User: The target is Sugar fermentation stimulation protein B.

Target sequence: MKNQFVDWHSADIIAALRKKGTSLAAVSRSAGLSSSTLANALSRPWPKGERLIAEALGIDPWVIWPSRYHDPVTHEFIDRRRSIRQR

Starting nanobody, numbered sequentially along the chain: EVQLLESGGGEVQPGGSLRLSCAASGFTDEFILESWYRQAPGKQREWVSVILSDGIYDYAESVKGRFTISRDNAKNTLYLQMSSLRAEDTAVYYCARIWMPDKGLIKISWGQGTLVTVKP

Structure prediction before any mutation:
Amino acid sequence: MKNQFVDWHSADIIAALRKKGTSLAAVSRSAGLSSSTLANALSRPWPKGERLIAEALGIDPWVIWPSRYHDPVTHEFIDRRRSIRQR
Amino acid sequence: EVQLLESGGGEVQPGGSLRLSCAASGFTDEFILESWYRQAPGKQREWVSVILSDGIYDYAESVKGRFTISRDNAKNTLYLQMSSLRAEDTAVYYCARIWMPDKGLIKISWGQGTLVTVKP
């Protein structure tokens, strides 16, 4: 990936889940959440929700949301799955 | 090597029309969807439209009724027909393809962009 950190749009994420034979609501319920809860990961950073969606698609969360996993100035990777204080 | 190549951008007067193309080459597997995004100077890239491999499509509210997404499957080419263009449509337009290069993998590939300028 070049130095562009362009996140997938929610419509693209939803379509990809549909093509995998599932849905955002189904993934949310399978994780023990209400059917609407996982949608919060689409609107704002939430590492647990991002991981659940990414796992359903079989990819890493930073493939879907590179902007949430890279410093906006330095472009260095930030592994938010591990709660790192600084990258 | 996979490649998406946008073309068809240019300058146009308000109310004018342009057709953007995105030619895909080197892809060996079926795709899940293709999308158009755009990025105006100083703004974040925003979603414009999507077409799924089964032909389902959708649009951002700001372009509904003015833009039409389509594909030519024989040419492996995505199109965006833009009409009733406005100054706020000025942006670099990018195509993206979400596809499965291997079983259990999903990737997104991006084109390099084509500039659309709508003169005030």
């Amino acid at each position: 990936m070049k130095n562009q950190f362009v996140d997938w749009h929610s419509a693209d994420i939803i379509a990809a889940l549909r093509k995998k034979g599932t849905s955002l609501a189904a993934v949310s319920r399978s994780a023990g959440l209400s059917s609407s809860t996982l949608a919060n990961a689409l609107s704002r950073p939430w590492p647990k929700g991002e991981r659940l969606i990414a796992e359903a698609l079989g990819i890493d969360p930073w493939v879907i949301w590179p902007s949430r996993y890279h410093d906006p100035v330095t472009h260095e990777f930030i592994d938010r799955r591990r709660s790192i204080r600084q990258r | 090597e996979v490649q998406l190549l946008e073309s068809g951008g240019g300058e146009v007067q308000p109310g004018g029309s342009l057709r953007l193309s995105c030619a895909a080459s080197g892809f060996t597997d079926e795709f899940i969807l293709e999308s158009w995004y755009r990025q105006a100077p100083g703004k974040q890239r925003e979603w414009v439209s999507v077409i799924l491999s089964d032909g389902i499509y959708d649009y951002a509210e700001s372009v509904k009724g003015r833009f039409t997404i389509s594909r030519d499957n024989a040419k492996n080419t995505l199109y965006l027909q833009m009409s009733s263009l406005r100054a706020e449509d000025t942006a670099v337009y990018y195509c993206a393809r979400i596809w499965m290069p291997d079983k259990g993998l999903i990737k997104i590939s991006w084109g390099q962009g084509t500039l659309v300028t709508v003169k005030p």

Reply: All structures and binding effects here come from computation rather than measurement.

User: The first candidate changes the binder's glutamate 30 to aspartate in CDR1, with isoleucine 98 to leucine and isoleucine 106 to proline in CDR3. What happens?

Reply: It underperforms the starting design in silico. Neither has a reliably placed complex, so contacts cannot explain the difference. The starting sequence remains the working design.

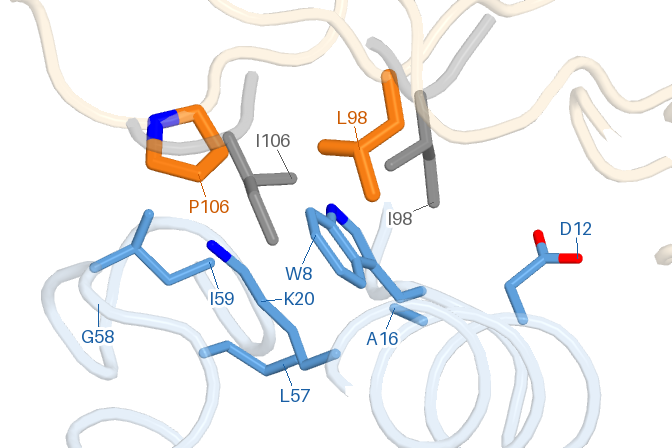
Isoleucine 106 to proline and isoleucine 98 to leucine, with old side chains gray, new ones orange, and target residues including Trp8, Asp12 and Leu57 blue. Each close-up shows one of several predicted models, with close polar atoms joined by dashes; the text counts only contacts that most of the models share.

User: What about isoleucine 32 to valine and serine 35 to methionine in CDR1, plus aspartate 54 to tyrosine in CDR2?

Reply: Together they are expected to hurt. The binder still has no definite position on the target, and no single edit can be blamed. None is kept.

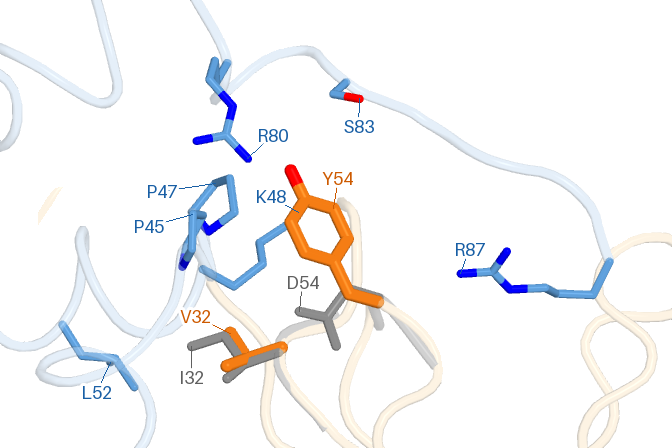
Aspartate 54 to tyrosine and isoleucine 32 to valine near target Pro45, Pro47 and Arg80, with the old binder laid onto the new pose.

User: And glutamate 30 to aspartate, leucine 33 to serine and isoleucine 106 to proline?

Reply: The modelled interaction gets stronger, and this becomes the working design. A defined complex appears: Ser33 in CDR1 hydrogen-bonds to target Asp12, while Pro106 rests against the target's hydrophobic Leu57 and Ile59. Asp30 makes no consistent contact. The other two edits were also in the first candidate, which suggests that Ser33 matters, but the candidates differ at position 98 too, so its effect is not isolated.

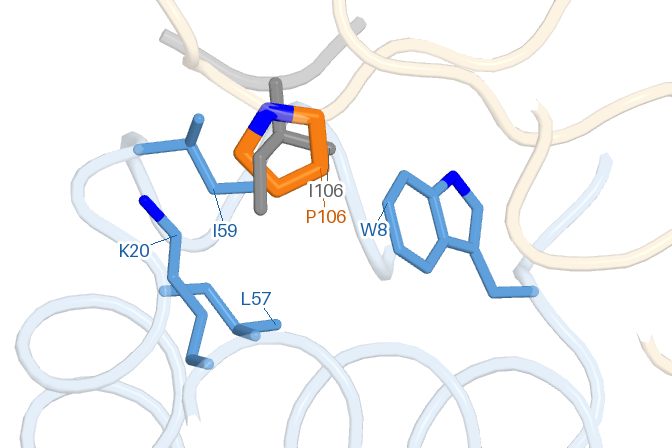
Isoleucine 106 to proline, with target Trp8, Lys20, Leu57 and Ile59.

User: How does leucine 52 to phenylalanine in CDR2 fare?

Reply: It is predicted to be very harmful. Leu52 lies against Ala15 on a target helix, and with phenylalanine the binder loses its defined placement. The rigid ring may be too bulky for that spot, and leucine stays.

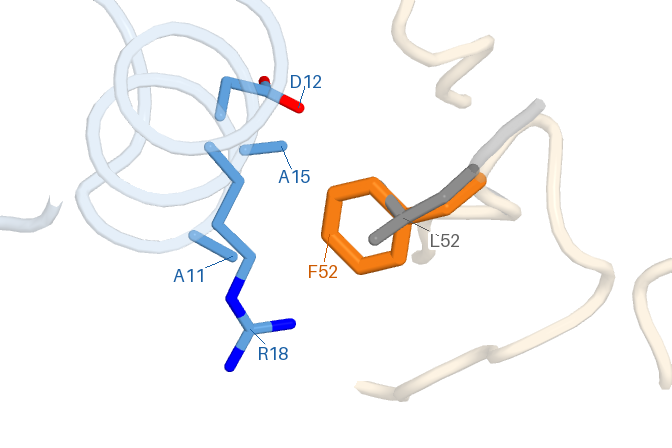
Leucine 52 to phenylalanine, with target Ala11, Asp12, Ala15 and Arg18.

User: What does proline 106 to valine do?

Reply: The modelled interaction gets weaker, so proline is retained. Pro106 contacts target Leu57 and Ile59, whereas the valine candidate yields no trustworthy complex. Both are small and nonpolar, so proline's shape or its restraint of the CDR3 backbone may be what counts.

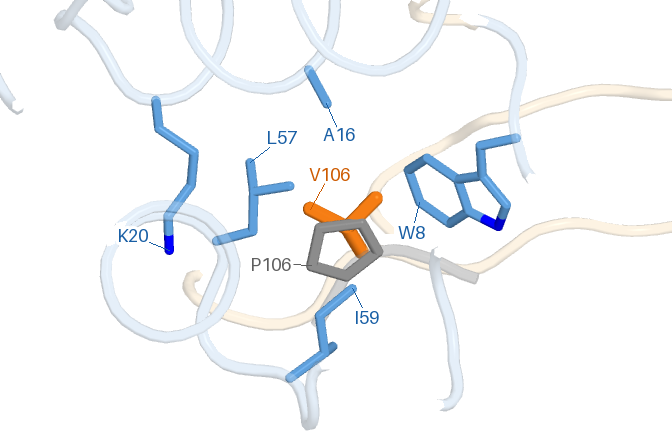
Proline 106 to valine, with target Trp8, Ala16, Leu57 and Ile59.

User: And serine 35 to tyrosine?

Reply: This is expected to hurt badly and is dropped. Ser35 hydrogen-bonds to target Asp12, but with tyrosine no clear binding arrangement emerges. Tyrosine also has a hydroxyl, but carries it at the end of a large ring that probably cannot fit where serine does.

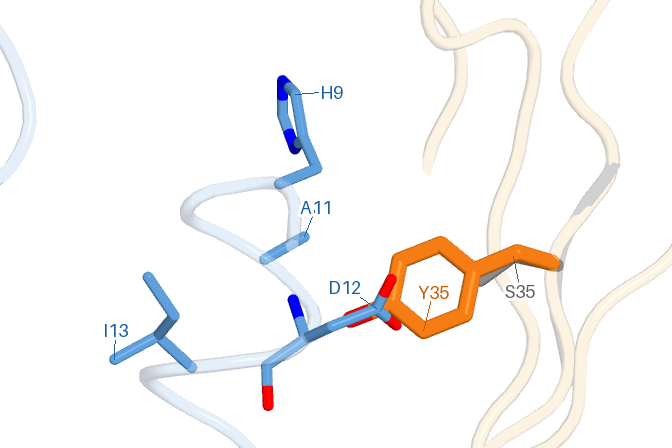
Serine 35 to tyrosine near target His9, Ala11 and Asp12, with the variant laid onto the earlier design's pose.

User: Suppose we change isoleucine 32 to methionine, aspartate 54 to leucine and, in CDR3, glycine 104 to phenylalanine?

Reply: That candidate greatly underperforms in silico and is set aside. In the working design, Ile32 lies across target Ala15, Ala16 and Lys19, Asp54 grazes target Arg18, and the Gly104 backbone hydrogen-bonds to target Lys20. After the edits, the binder's placement is uncertain. Losing glycine's flexibility could distort the loop, but either of the other edits could be responsible.

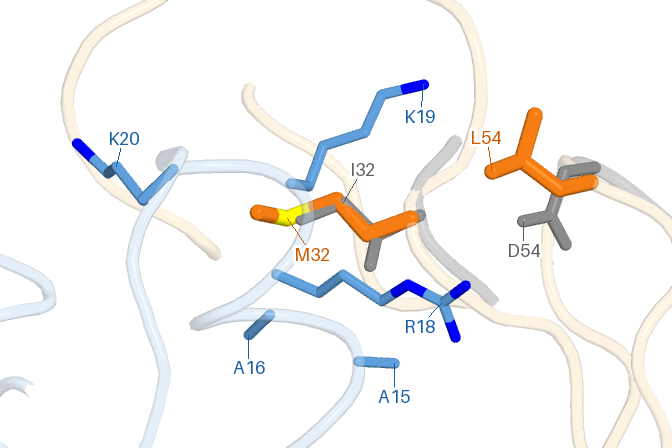
Isoleucine 32 to methionine and aspartate 54 to leucine, with target Ala15, Ala16, Arg18 and Lys19.

User: What about lysine in CDR3, changing leucine 105 to lysine?

Reply: The edit is predicted to be helpful and joins the working design. Leu105 sits against target Gly58, while Lys105 contacts neighboring Ile59 in the same loop. Lysine can pack through its carbon chain while leaving its charge in water, which may suit a partly exposed position.

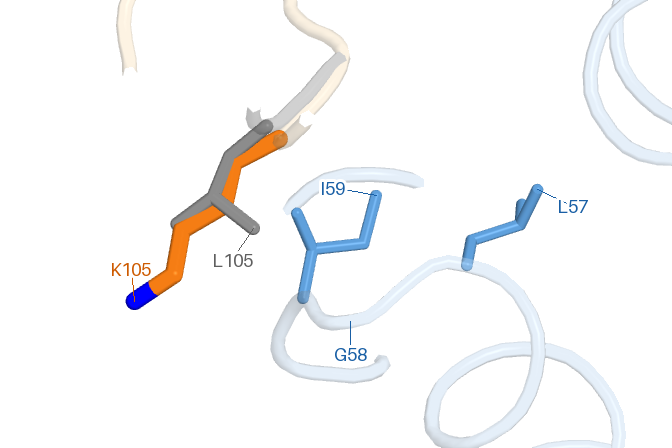
Leucine 105 to lysine, with target Leu57, Gly58 and Ile59.

User: How does isoleucine 98 to leucine do alone?

Reply: The modelled interaction gets much stronger, and Leu98 is carried forward. Both side chains contact target Trp8 and Asp12. Elsewhere, Ile32 loses its packing with target Ala16, and Leu52 with target Ala15, so the contacts do not explain the gain. Moving the branch farther from the backbone may improve the fit against Trp8. This edit was also in the first candidate, showing that an unfavorable combination can include an edit that is useful in another setting.

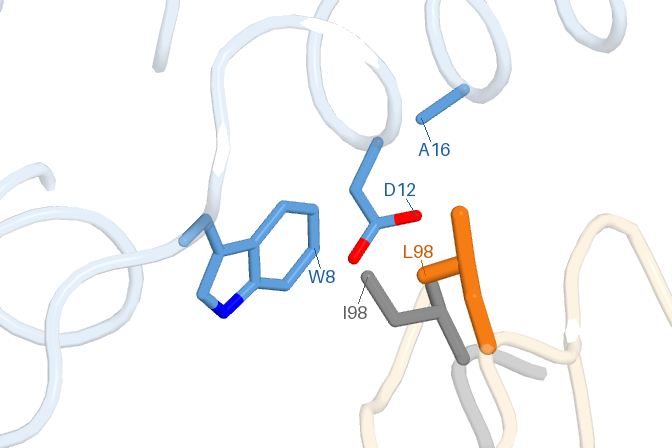
Isoleucine 98 to leucine, with target Trp8, Asp12 and Ala16.

User: And lysine 107 to tryptophan, also in CDR3?

Reply: It is predicted to be harmless but of no real benefit, so Lys107 stays. Lysine only brushes target Trp8, while tryptophan reaches target Val63. Lys105 also recovers its contact with target Ile59, which has faded in the working design. Added contacts need not mean stronger predicted binding.

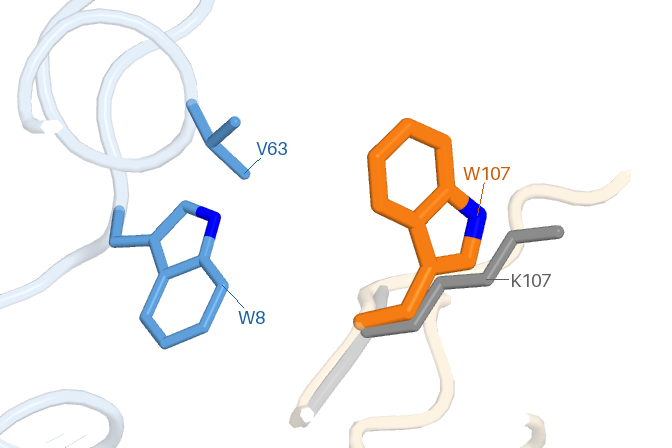
Lysine 107 to tryptophan, with target Trp8 and Val63.

User: What comes of proline 106 to isoleucine?

Reply: It underperforms the working design by a wide margin in silico. Pro106 now nestles among target Trp8, Ala16, Leu57 and Ile59. Isoleucine keeps Trp8 and Ala16 but trades Leu57 and Ile59 for Lys20, and the binder's Met100 loses its own contact with that lysine. Leaving those hydrophobic partners is a plausible cost, and proline remains.

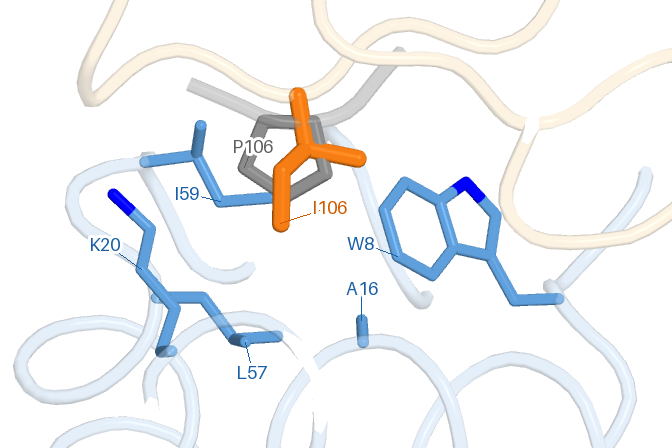
Proline 106 to isoleucine, with target Trp8, Ala16, Lys20, Leu57 and Ile59.

User: How about leucine 52 to phenylalanine, proline 106 to glutamate and isoleucine 108 to valine together?

Reply: The combination is expected to hurt severely and is not kept. Beforehand, Leu52 lightly touches target Ala15, Pro106 occupies the hydrophobic patch, and Ile108 in CDR3 leans on target Trp8. Afterward there is no dependable complex. A charge in that patch is a likely problem, but Phe52 was already unfavorable alone, and the effects cannot be separated.

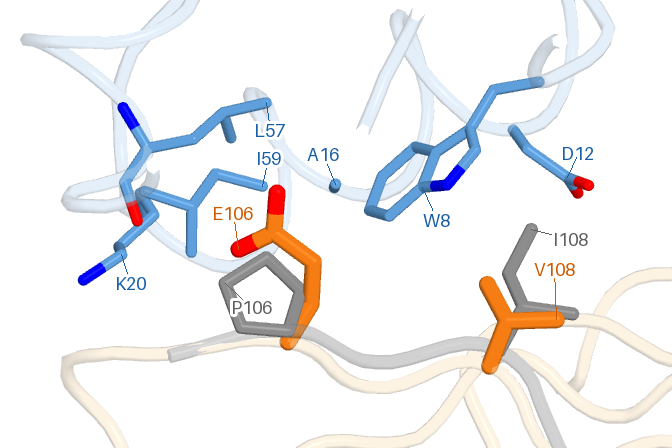
Proline 106 to glutamate and isoleucine 108 to valine near target Trp8, Leu57 and Ile59, with the variant laid onto the earlier design's pose.

User: And proline 106 to tyrosine?

Reply: The modelled interaction gets far weaker, leaving the working design unchanged. Tyrosine keeps target Trp8, Ala16 and Leu57, adds Lys20 and hydrogen-bonds to the Ala16 backbone, while Leu52 regains target Ala15. However, the contact with target Ile59 disappears, as does Met100's with Lys20. Isoleucine causes those losses too, suggesting that larger residues here disturb how the loop sits.

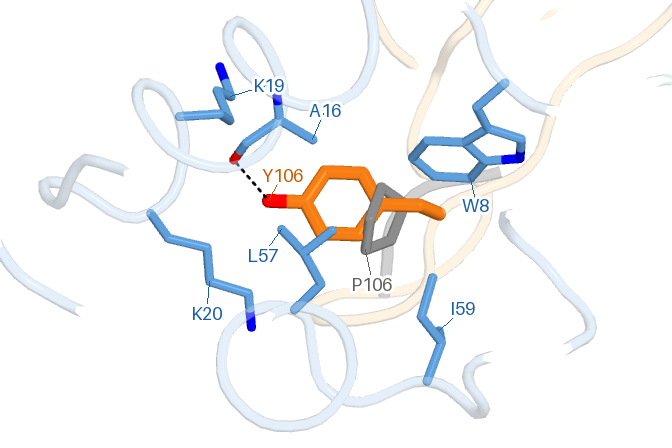
Proline 106 to tyrosine, with target Trp8, Ala16, Lys20, Leu57 and Ile59.

User: What does serine 35 to arginine do?

Reply: It is predicted to be very harmful, so serine stays. Ser35 now only skims target Asp12, yet with arginine the binder has no settled position. Although arginine could in principle pair with aspartate, this result and the tyrosine one both suggest too little room for a large side chain.

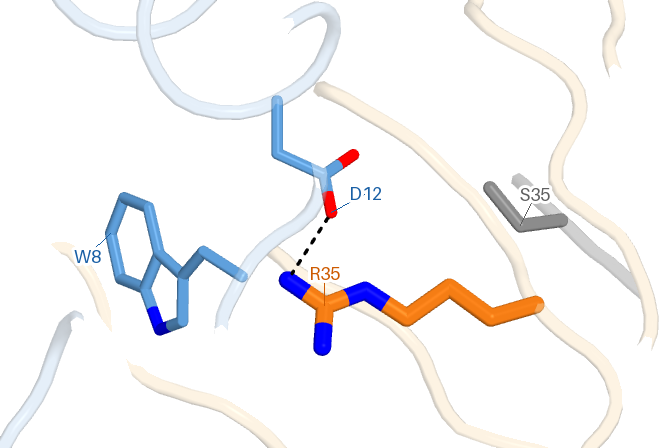
Serine 35 to arginine, with target Trp8 and Asp12.

User: How does proline 106 to aspartate fare?

Reply: In silico it underperforms badly and is discarded. Proline's contacts with target Trp8, Ala16, Leu57 and Ile59 give way to an undefined complex. Aspartate probably pays both for burying a charge against nonpolar groups and for removing proline's backbone restraint.

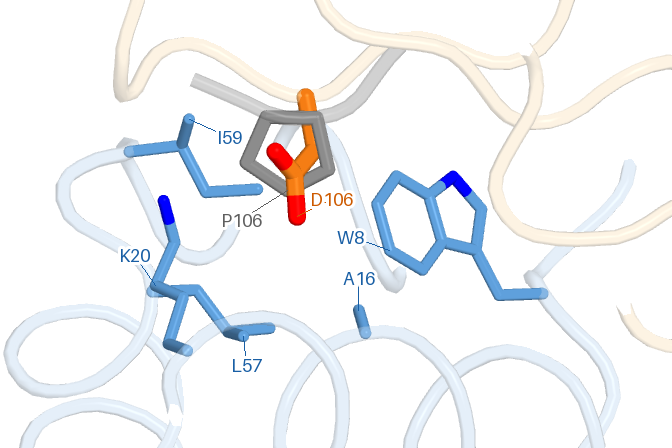
Proline 106 to aspartate, with target Trp8, Ala16, Leu57 and Ile59.

User: What about isoleucine 108 to tyrosine?

Reply: That is expected to hurt, and Ile108 is retained. Tyrosine preserves the contact with target Trp8 and adds packing and a hydrogen bond to Asp12. Ile32 and Leu52 regain target Ala16 and Ala15, respectively, but Pro106 loses Ala16. The ring may shift the binder into a poorer fit that the new bond cannot offset.

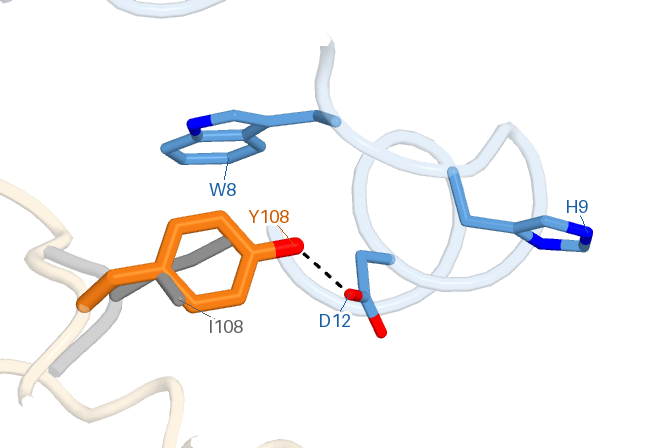
Isoleucine 108 to tyrosine, with target Trp8, His9 and Asp12.

User: And leucine 98 to glycine?

Reply: The modelled interaction gets much weaker, so leucine stays. Leu98 presses against target Trp8 and Asp12, and with glycine the binder cannot be reliably placed. Removing the side chain likely leaves a cavity and loosens the base of CDR3.

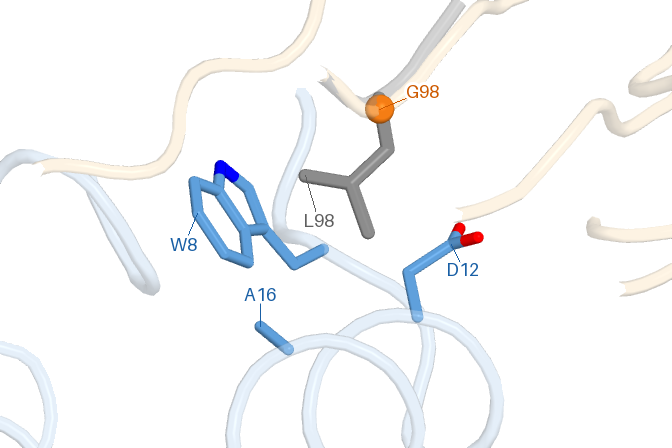
Leucine 98 to glycine, with target Trp8, Asp12 and Ala16.

User: Which design comes out best overall?

Reply: It is the one carrying glutamate 30 to aspartate, leucine 33 to serine, isoleucine 98 to leucine, leucine 105 to lysine and isoleucine 106 to proline. It far outperforms the start in silico, and its interface is predicted with confidence.

Final sequence: EVQLLESGGGEVQPGGSLRLSCAASGFTDDFISESWYRQAPGKQREWVSVILSDGIYDYAESVKGRFTISRDNAKNTLYLQMSSLRAEDTAVYYCARLWMPDKGKPKISWGQGTLVTVKP

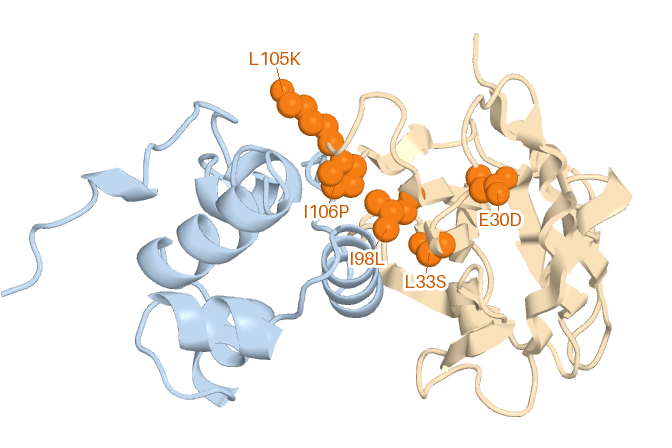
The whole final complex, with the target pale blue, the binder pale orange and side chains that differ from the start as orange spheres.

User: What does this target want from a binder?

Reply: The predictions favor a closely fitting, nonpolar CDR3 surface around target Trp8. That means leucine at 98 against Trp8 and Asp12, isoleucine at 108 against Trp8, and proline at 106 among Trp8, Ala16, Leu57 and Ile59. In CDR1, the favored design offers target Asp12 a small hydrogen-bond donor, Ser33, and keeps position 35 small. Lysine is preferred to leucine at 105, while 107 tolerates lysine or tryptophan.

Other modelled contacts complete the interface, though no candidate tests them individually. Along the target helix, binder Ile32 meets Ala15 and Lys19, Met100 meets Lys19 and Lys20, and the Gly104 backbone bonds to Lys20. From the framework, Tyr37, Arg45 and Trp110 gather around target Val6, and Trp47 rests on target His9.

The predictions argue against replacing Pro106, removing the side chain at 98, putting large residues at 35, or introducing phenylalanine at 52 or tyrosine at 108. They appear to reward the shape of the fit more than added bulk or extra hydrogen bonds.